# Minibinder substitutions against a bacterial IrrE N-terminal-like domain-containing protein

The target was a bacterial IrrE N-terminal-like domain-containing protein.

Target sequence: MDQKYLLQAFEDLVQKLSIDLRYEKGDFSGGLCQMPNKTVLIINSKLPLEQKIRLIARELSHLKLNHIYIRPALRELIAEANRGN

Starting binder sequence: METREEKLERVYKVLKSIRKEIKKYPEVSDKAKTLAKYLKKLAEEGEEIKEEDVKFIIKEFLSIMLTGGVPLEFVKAFAKKEGLENLLAELQ

This is the structural model for those sequences.
């Protein structure tokens, strides 16, 4: 699957989960930030595509997602991130 | 009353105080920096930074150190300094 398409699919999923997605620069990779009133996902905008995808999959692997439809390719990547990361 | 900038500086001072120890734990260090960046971005956007946001970030520093394998002795000292002993007990 094309990595650009895969990243867009993850970004769409993140938005459907009501997570505030933000791209930022800095000395970090990113991650979920659980705030009192919202959940934010911060991604370093300079990460290579593959690393952005792995970061999102890793952070989503910590959430309960079994009650919603997720495209099989994304669900497999999320499951892999939980097993190996 | 503290300004946005003063609240942000307080968070960065706390981050600085733990930075040497958490540098040994790249995932912990990365998450702590990410949390602090989010707060900095709120300040840059003119968002109100509430005392509860500052306290929440500092409590998150505790949580990620505890679950990330930072030595318990260090985590206990941090919790004592920040007044988080009851929260630490609940997380264990």
């Amino acid at each position: 699957m094309d990595q650009k398409y895969l990243l867009q699919a993850f970004e769409d999923l993140v938005q459907k989960l009501s997570i505030d997605l933000r791209y930022e620069k800095g000395d970090f990779s990113g991650g979920l930030c659980q705030m009192p009133n919202k959940t934010v996902l911060i991604i370093n905008s300079k990460l290579p595509l593959e690393q952005k995808i792995r970061l999102i999959a890793r952070e989503l692997s910590h959430l309960k997602l079994n009650h919603i439809y997720i495209r099989p390719a994304l669900r497999e990547l999320i499951a892999e991130a939980n097993r190996g990361n | 009353m503290e300004t946005r900038e003063e609240k942000l500086e307080r968070v960065y001072k706390v981050l600085k105080s733990i930075r040497k120890e958490i540098k040994k734990y790249p995932e912990v260090s990365d998450k702590a920096k990410t949390l602090a960046k989010y707060l900095k971005k709120l300040a840059e956007e003119g968002e109100e930074i509430k005392e509860e946001d500052v306290k929440f970030i500092i409590k998150e520093f505790l949580s990620i150190m505890l679950t990330g394998g930072v030595p318990l002795e260090f985590v206990k000292a941090f919790a004592k300094k920040e007044g988080l002993e009851n929260l630490l007990a609940e997380l264990q």

All structures and binding effects described here were computed rather than measured.

## Variant 1

Substituting D to E at position 30, F to D at 56 and F to L at 61 seemed to diminish predicted affinity sharply. No reliable complex was modelled. Binder D30 had hydrogen-bonded to the target's S29 backbone, and F56 had covered target Q34, M35 and P36, a surface probably ill suited to a carboxylate. The parent sequence (the best design so far) was retained, as it was below unless stated otherwise.

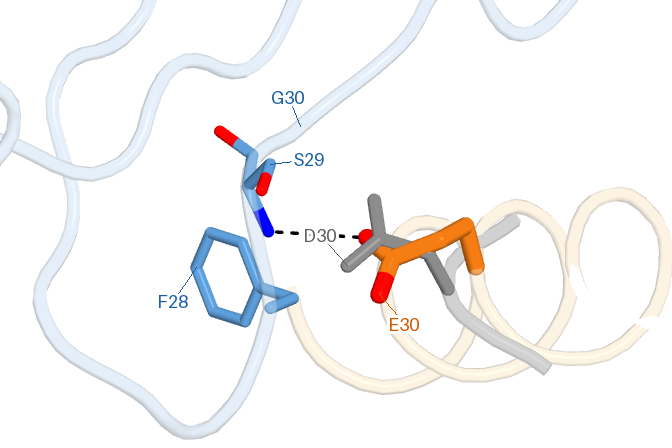
D to E at position 30 near target F28, S29 and G30, with the old side chain gray, the new orange and target residues blue. Dashes in these pictures mark polar contacts in a single prediction; the description keeps to bonds found in a majority of the models.

## Variant 2

The binder with K to H at position 33, K to D at 37 and Y to W at 38 was predicted to underperform the parent sequence badly. Its placement was uncertain. Binder K33 had paired with target D27, and K37 had lain against E24 and F28, so removing positive charge beside these acids may have been costly.

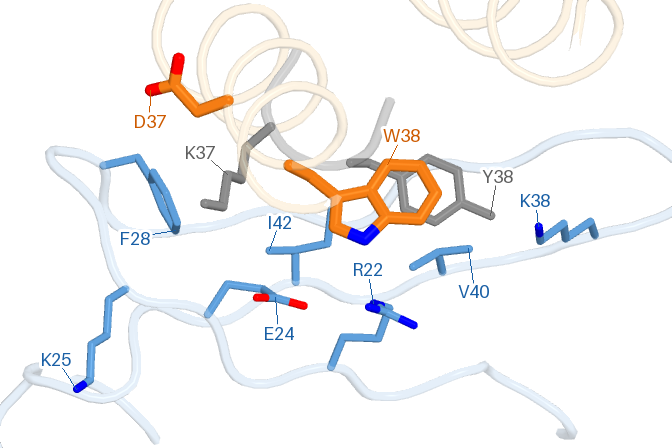
Y to W at position 38 and K to D at 37, with target R22, E24, F28 and V40.

## Variant 3

In this binder, L to M at position 35 and I to R at 57 reduced predicted binding. The methionine still touched target C33. Binder R57 traded contact with target M35 for a hydrogen bond to the Q34 backbone, and K31 gained a salt bridge to target E59. These polar gains apparently did not replace the hydrophobic contact.

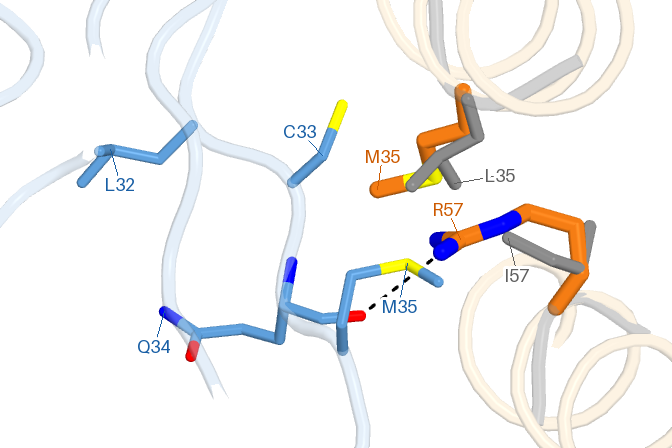
I to R at position 57 and L to M at 35, with target C33, Q34 and M35.

## Variant 4

After K to L at position 37 and F to W at 56, the binder was predicted to hold the target far more loosely. No dependable binding mode emerged. The larger indole may have fitted poorly against target Q34 to P36, but its effect could not be separated from the leucine's.

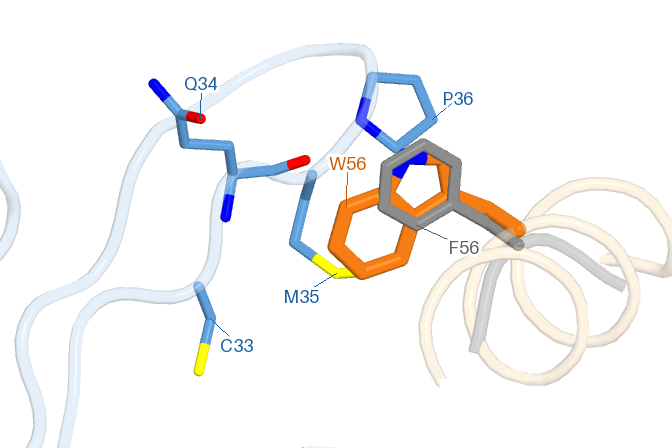
F to W at position 56, with target C33, Q34, M35 and P36.

## Variant 5

When K to R at position 33 and Y to Q at 38 were introduced, predicted binding weakened. Binder R33 kept the salt bridge to target D27 and added a backbone hydrogen bond. Binder Q38 retained target V40 and I42 and reached C33, but lost Y38's contacts with R22 and M35 and its hydrogen bond to K38. An amide probably covered this largely nonpolar surface less well than a ring.

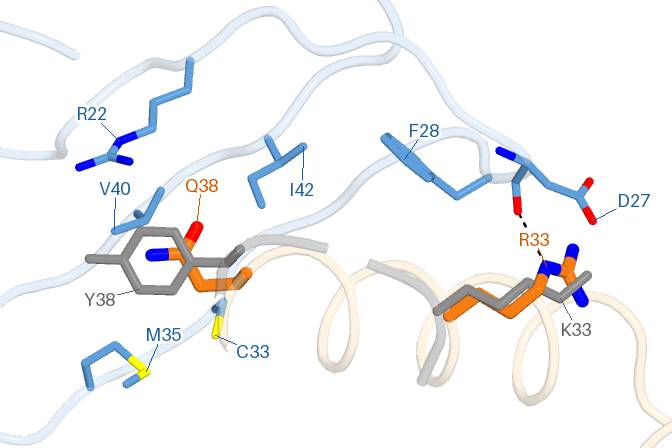
Y to Q at position 38 and K to R at 33, with target D27, M35, V40 and I42.

## Variant 6

Under K to R at position 31 and K to M at 37, predicted binding was better. Binder K31 had only grazed target E59, whereas R31 formed a salt bridge with it and hydrogen-bonded to the L32 backbone. Binder M37 kept target E24 and F28 and added I42, consistent with a flexible, nonpolar side chain suiting that patch. Both substitutions entered the parent sequence.

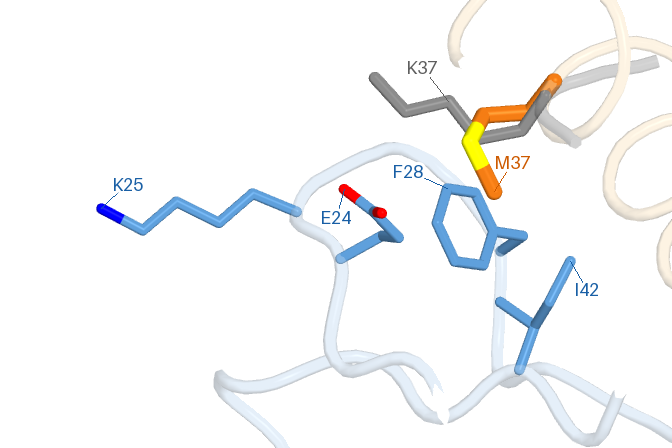
K to M at position 37, with target E24, K25, F28 and I42.

## Variant 7

Substituting A to L at position 32, K to F at 41 and F to M at 61 seemed to diminish predicted affinity. Binder F41 extended the lysine's contact with target E24 to R22 and I42. However, binder R31 lost its bonds to target L32 and E59, and L35 left C33. Positions 32 and 61 made no stable target contact, so any effect of theirs was presumably indirect.

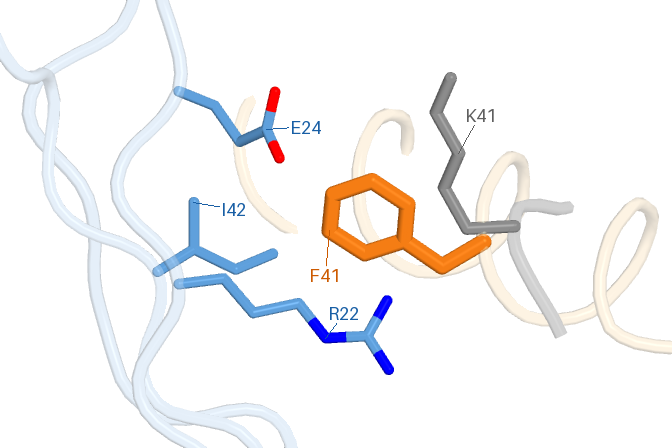
K to F at position 41 near target R22, E24 and I42, with the old binder superimposed on the new pose.

## Variant 8

The binder with T to N at position 34, L to M at 35 and D to F at 53 was predicted to fall far short of the parent sequence. It could not be placed reliably. Binder T34 had rested against target G30 and I42, a fit that asparagine might have disturbed. Positions 35 and 53, previously touching target C33 and M35 respectively, could also have contributed.

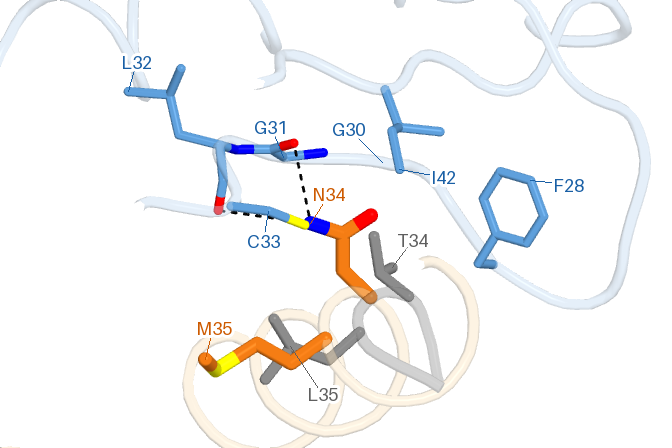
T to N at position 34 and L to M at 35, with target G30, C33 and I42.

## Variant 9

In this binder, D to L at position 30, K to R at 33 and T to V at 34 greatly reduced predicted binding. The complex was poorly defined. Leucine could not reproduce D30's side-chain hydrogen bonding beside target S29, and valine removed a hydroxyl near target G30. Both changes plausibly left the loop's backbone without polar partners.

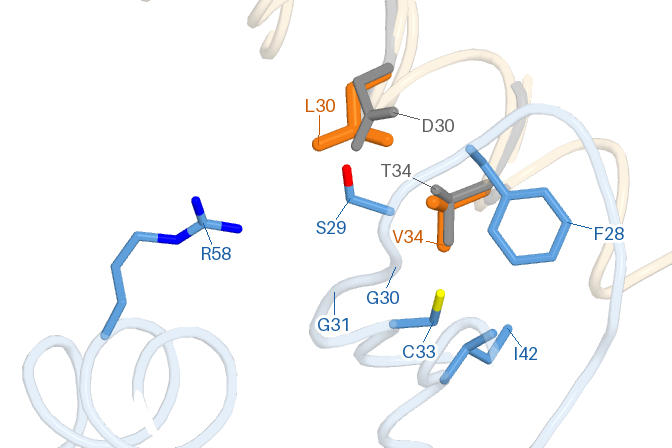
T to V at position 34 and D to L at 30 near target F28 to G31, with the variant superimposed on the earlier pose.

## Variant 10

After R to K at position 31, E to S at 45 and E to K at 52, the modelled binder held the target much more loosely. Binder K31 kept the salt bridge to target E59 but lost the L32 hydrogen bond. Binder S45 gave up the salt bridge to target R22, and K52 the hydrogen bond to N37. These losses may have accumulated.

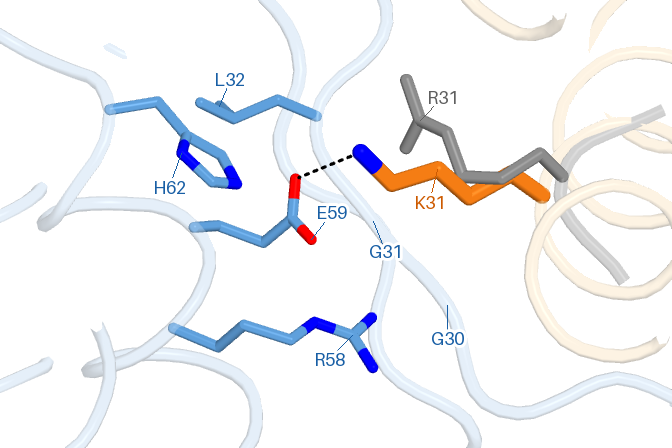
R to K at position 31, with target L32, R58 and E59.

## Variant 11

When Y to E at position 12, Y to F at 38 and K to F at 41 were introduced, predicted binding improved greatly. Binder F38 lost tyrosine's hydrogen bond to target K38 and settled against C33, Q34, M35 and V40. Binder F41 moved from target E24 to R22, K38 and V40, while L42 gained target M35. Position 12 made no stable contact.

Broader hydrophobic coverage of the target's strands probably outweighed the loss of binder R31's salt bridge to E59. F41 had also appeared in variant 7, so its value may have depended on its neighbours. All three substitutions were carried forward.

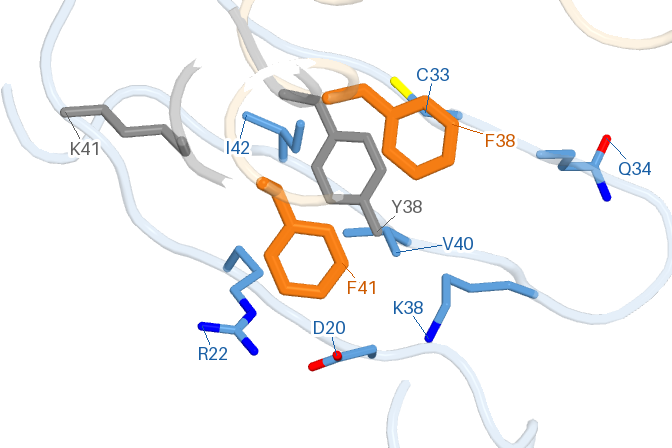
Y to F at position 38 and K to F at 41, with target R22, C33, K38 and V40.

## Variant 12

Under D to A at position 30, F to I at 38 and F to D at 56, predicted binding was far worse. No credible pose resulted. The likely costs were the hydrogen bond to target S29 and the aromatic rings flanking target Q34 and M35.

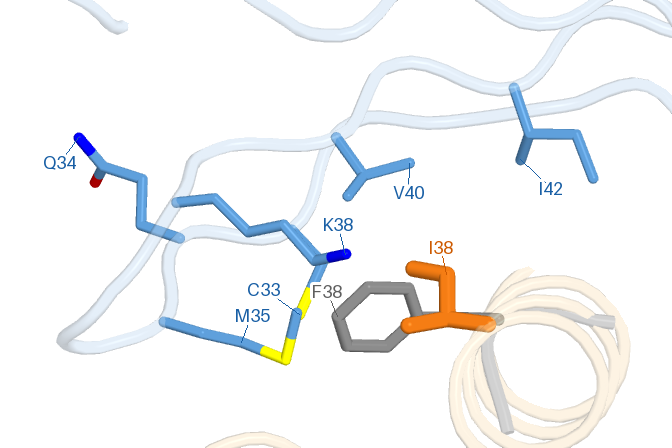
F to I at position 38, with target C33, Q34, M35 and V40.

## Variant 13

Substituting L to Y at position 35, L to Y at 42 and E to Y at 52 seemed to diminish predicted affinity markedly. Binder Y42 kept target M35 and K38, and Y52 lay closer against P36. Binder Y35, however, left target C33 and only brushed L32, while R31 lost its hydrogen bond and T34 left target G31 and I42. The added bulk may have displaced the binder's second helix.

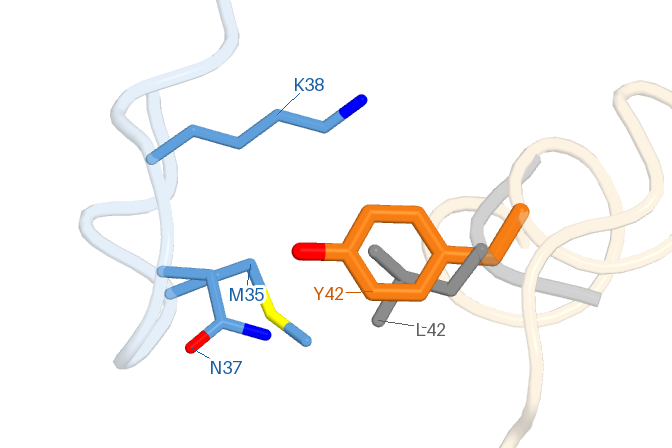
L to Y at position 42, with target M35, N37 and K38.

## Variant 14

The binder with R to K at position 31 and M to K at 37 roughly matched the parent sequence in predicted binding. Binder K31 exchanged the hydrogen bond to target L32 for a salt bridge to E59. Binder K37 preserved methionine's contacts and hydrogen-bonded to the target's K25 backbone. Reversing variant 6 thus cost little in this background, but the parent sequence was kept.

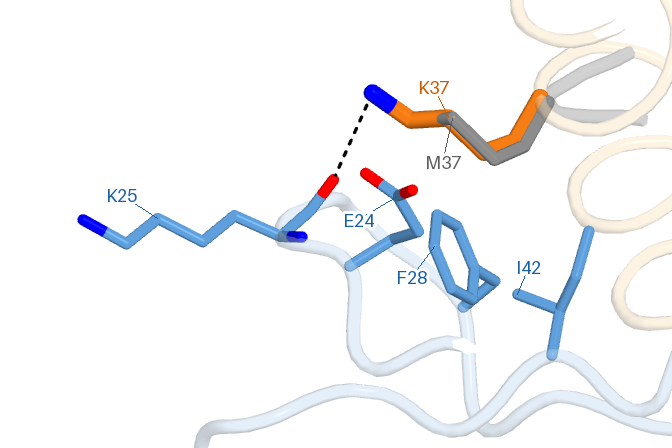
M to K at position 37, with target E24, K25, F28 and I42.

## Variant 15

In this binder, D to G at position 30 and K to Q at 33 strongly reduced predicted binding. The binding mode was unresolved. Glutamine could not form a salt bridge with target D27, and glycine offered no side chain to F28 or S29, so the hold on this loop probably failed.

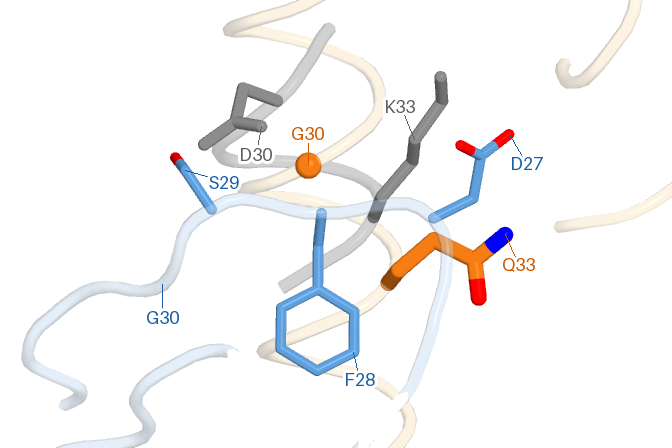
D to G at position 30 and K to Q at 33, with target D27, F28 and S29.

## Variant 16

After T to S at position 34, F to K at 41 and E to R at 47, the binder was expected to hold the target far more loosely. Its position was indeterminate. Serine lacked the methyl of T34, which had touched target G30, G31 and I42 and hydrogen-bonded to the G30 backbone. Binder F41 and the acidic E47 had both engaged target K38, which their basic replacements might have repelled.

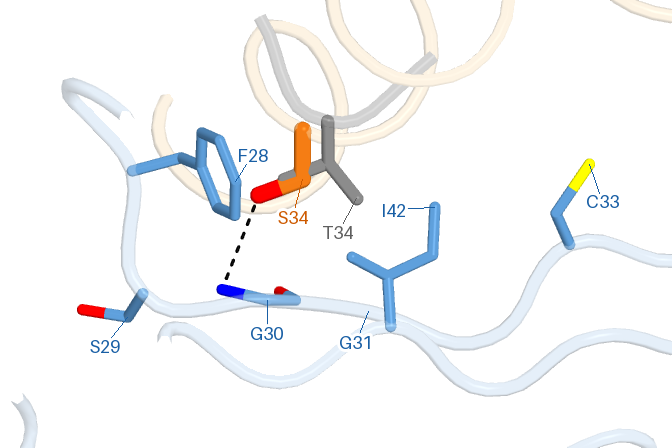
T to S at position 34, with target G30, G31 and I42.

## Variant 17

When L to I at position 35, M to L at 37 and L to Y at 42 were introduced, predicted binding weakened substantially. Binder I35 lost target C33, and L37 retained only F28. Binder Y42 hydrogen-bonded to target N37 but left M35. Side-chain shape, beyond hydrophobicity, therefore appeared to matter.

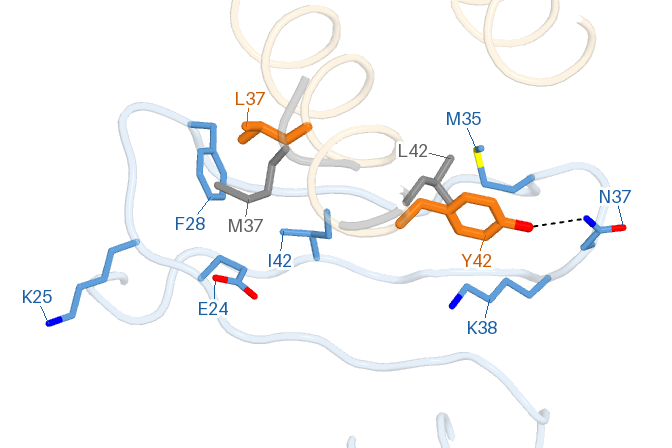
M to L at position 37 and L to Y at 42, with target F28, M35, N37 and K38.

## Variant 18

Under R to N at position 31, L to K at 35 and E to K at 47, predicted binding was much worse. The shorter N31 made no stable contact, and binder K35 hydrogen-bonded to the target's L32 backbone instead of covering C33. Binder K47 replaced a salt bridge to target K38 with a like charge, probably causing repulsion.

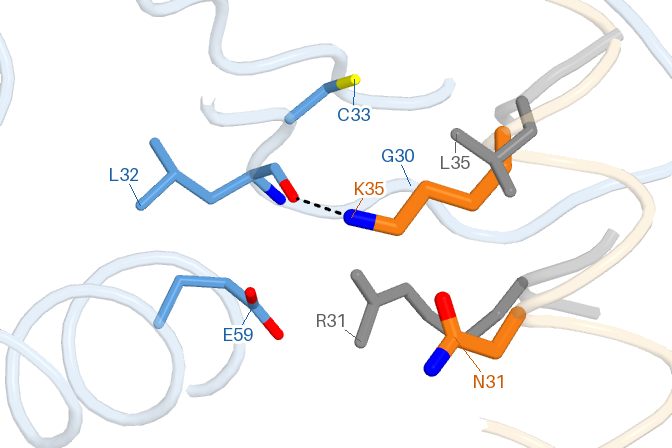
L to K at position 35 and R to N at 31, with target L32, C33 and E59.

## Final design and target preferences

Variant 11 was best overall, with a confidently modelled interface and far better predicted binding than the starting design.

Final binder sequence: METREEKLERVEKVLKSIRKEIKKYPEVSDRAKTLAMFLKFLAEEGEEIKEEDVKFIIKEFLSIMLTGGVPLEFVKAFAKKEGLENLLAELQ

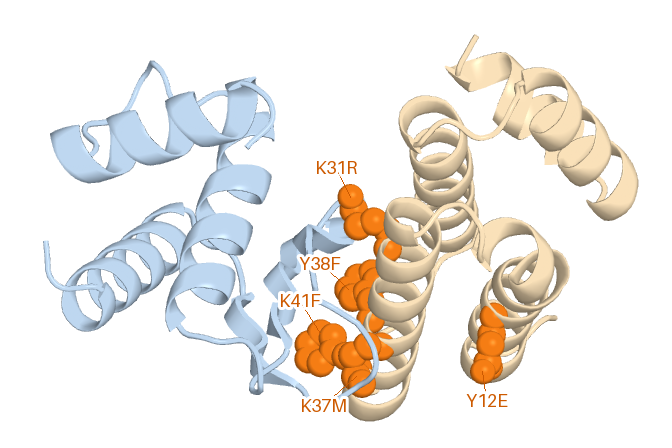
The final complex, with the target pale blue, the binder pale orange and side chains differing from the start as orange spheres.

Because substitutions were tested in groups, individual preferences remained inferences. The predictions favored hydrophobic coverage of the target's strands. On the binder's second helix, F38 and F41 flanked target V40, L35 met C33, and L42 met M35 and K38. From the third helix, F56 and I57 also covered target M35.

Around this core, the predictions favored binder D30 and T34 for hydrogen bonds to the target's S29 and G30 backbone, a basic residue at 33 for target D27, and an acid at 47 for target K38. Long side chains suited positions 31 (R or K) and 37 (M or K), although the lysines were tolerated only as a tested pair.

The predictions disfavored variants that replaced D30, T34 or F56, put polar groups at 57 or glutamine at 38, altered the shape of L35 or L42, or placed positive charge beside target K38.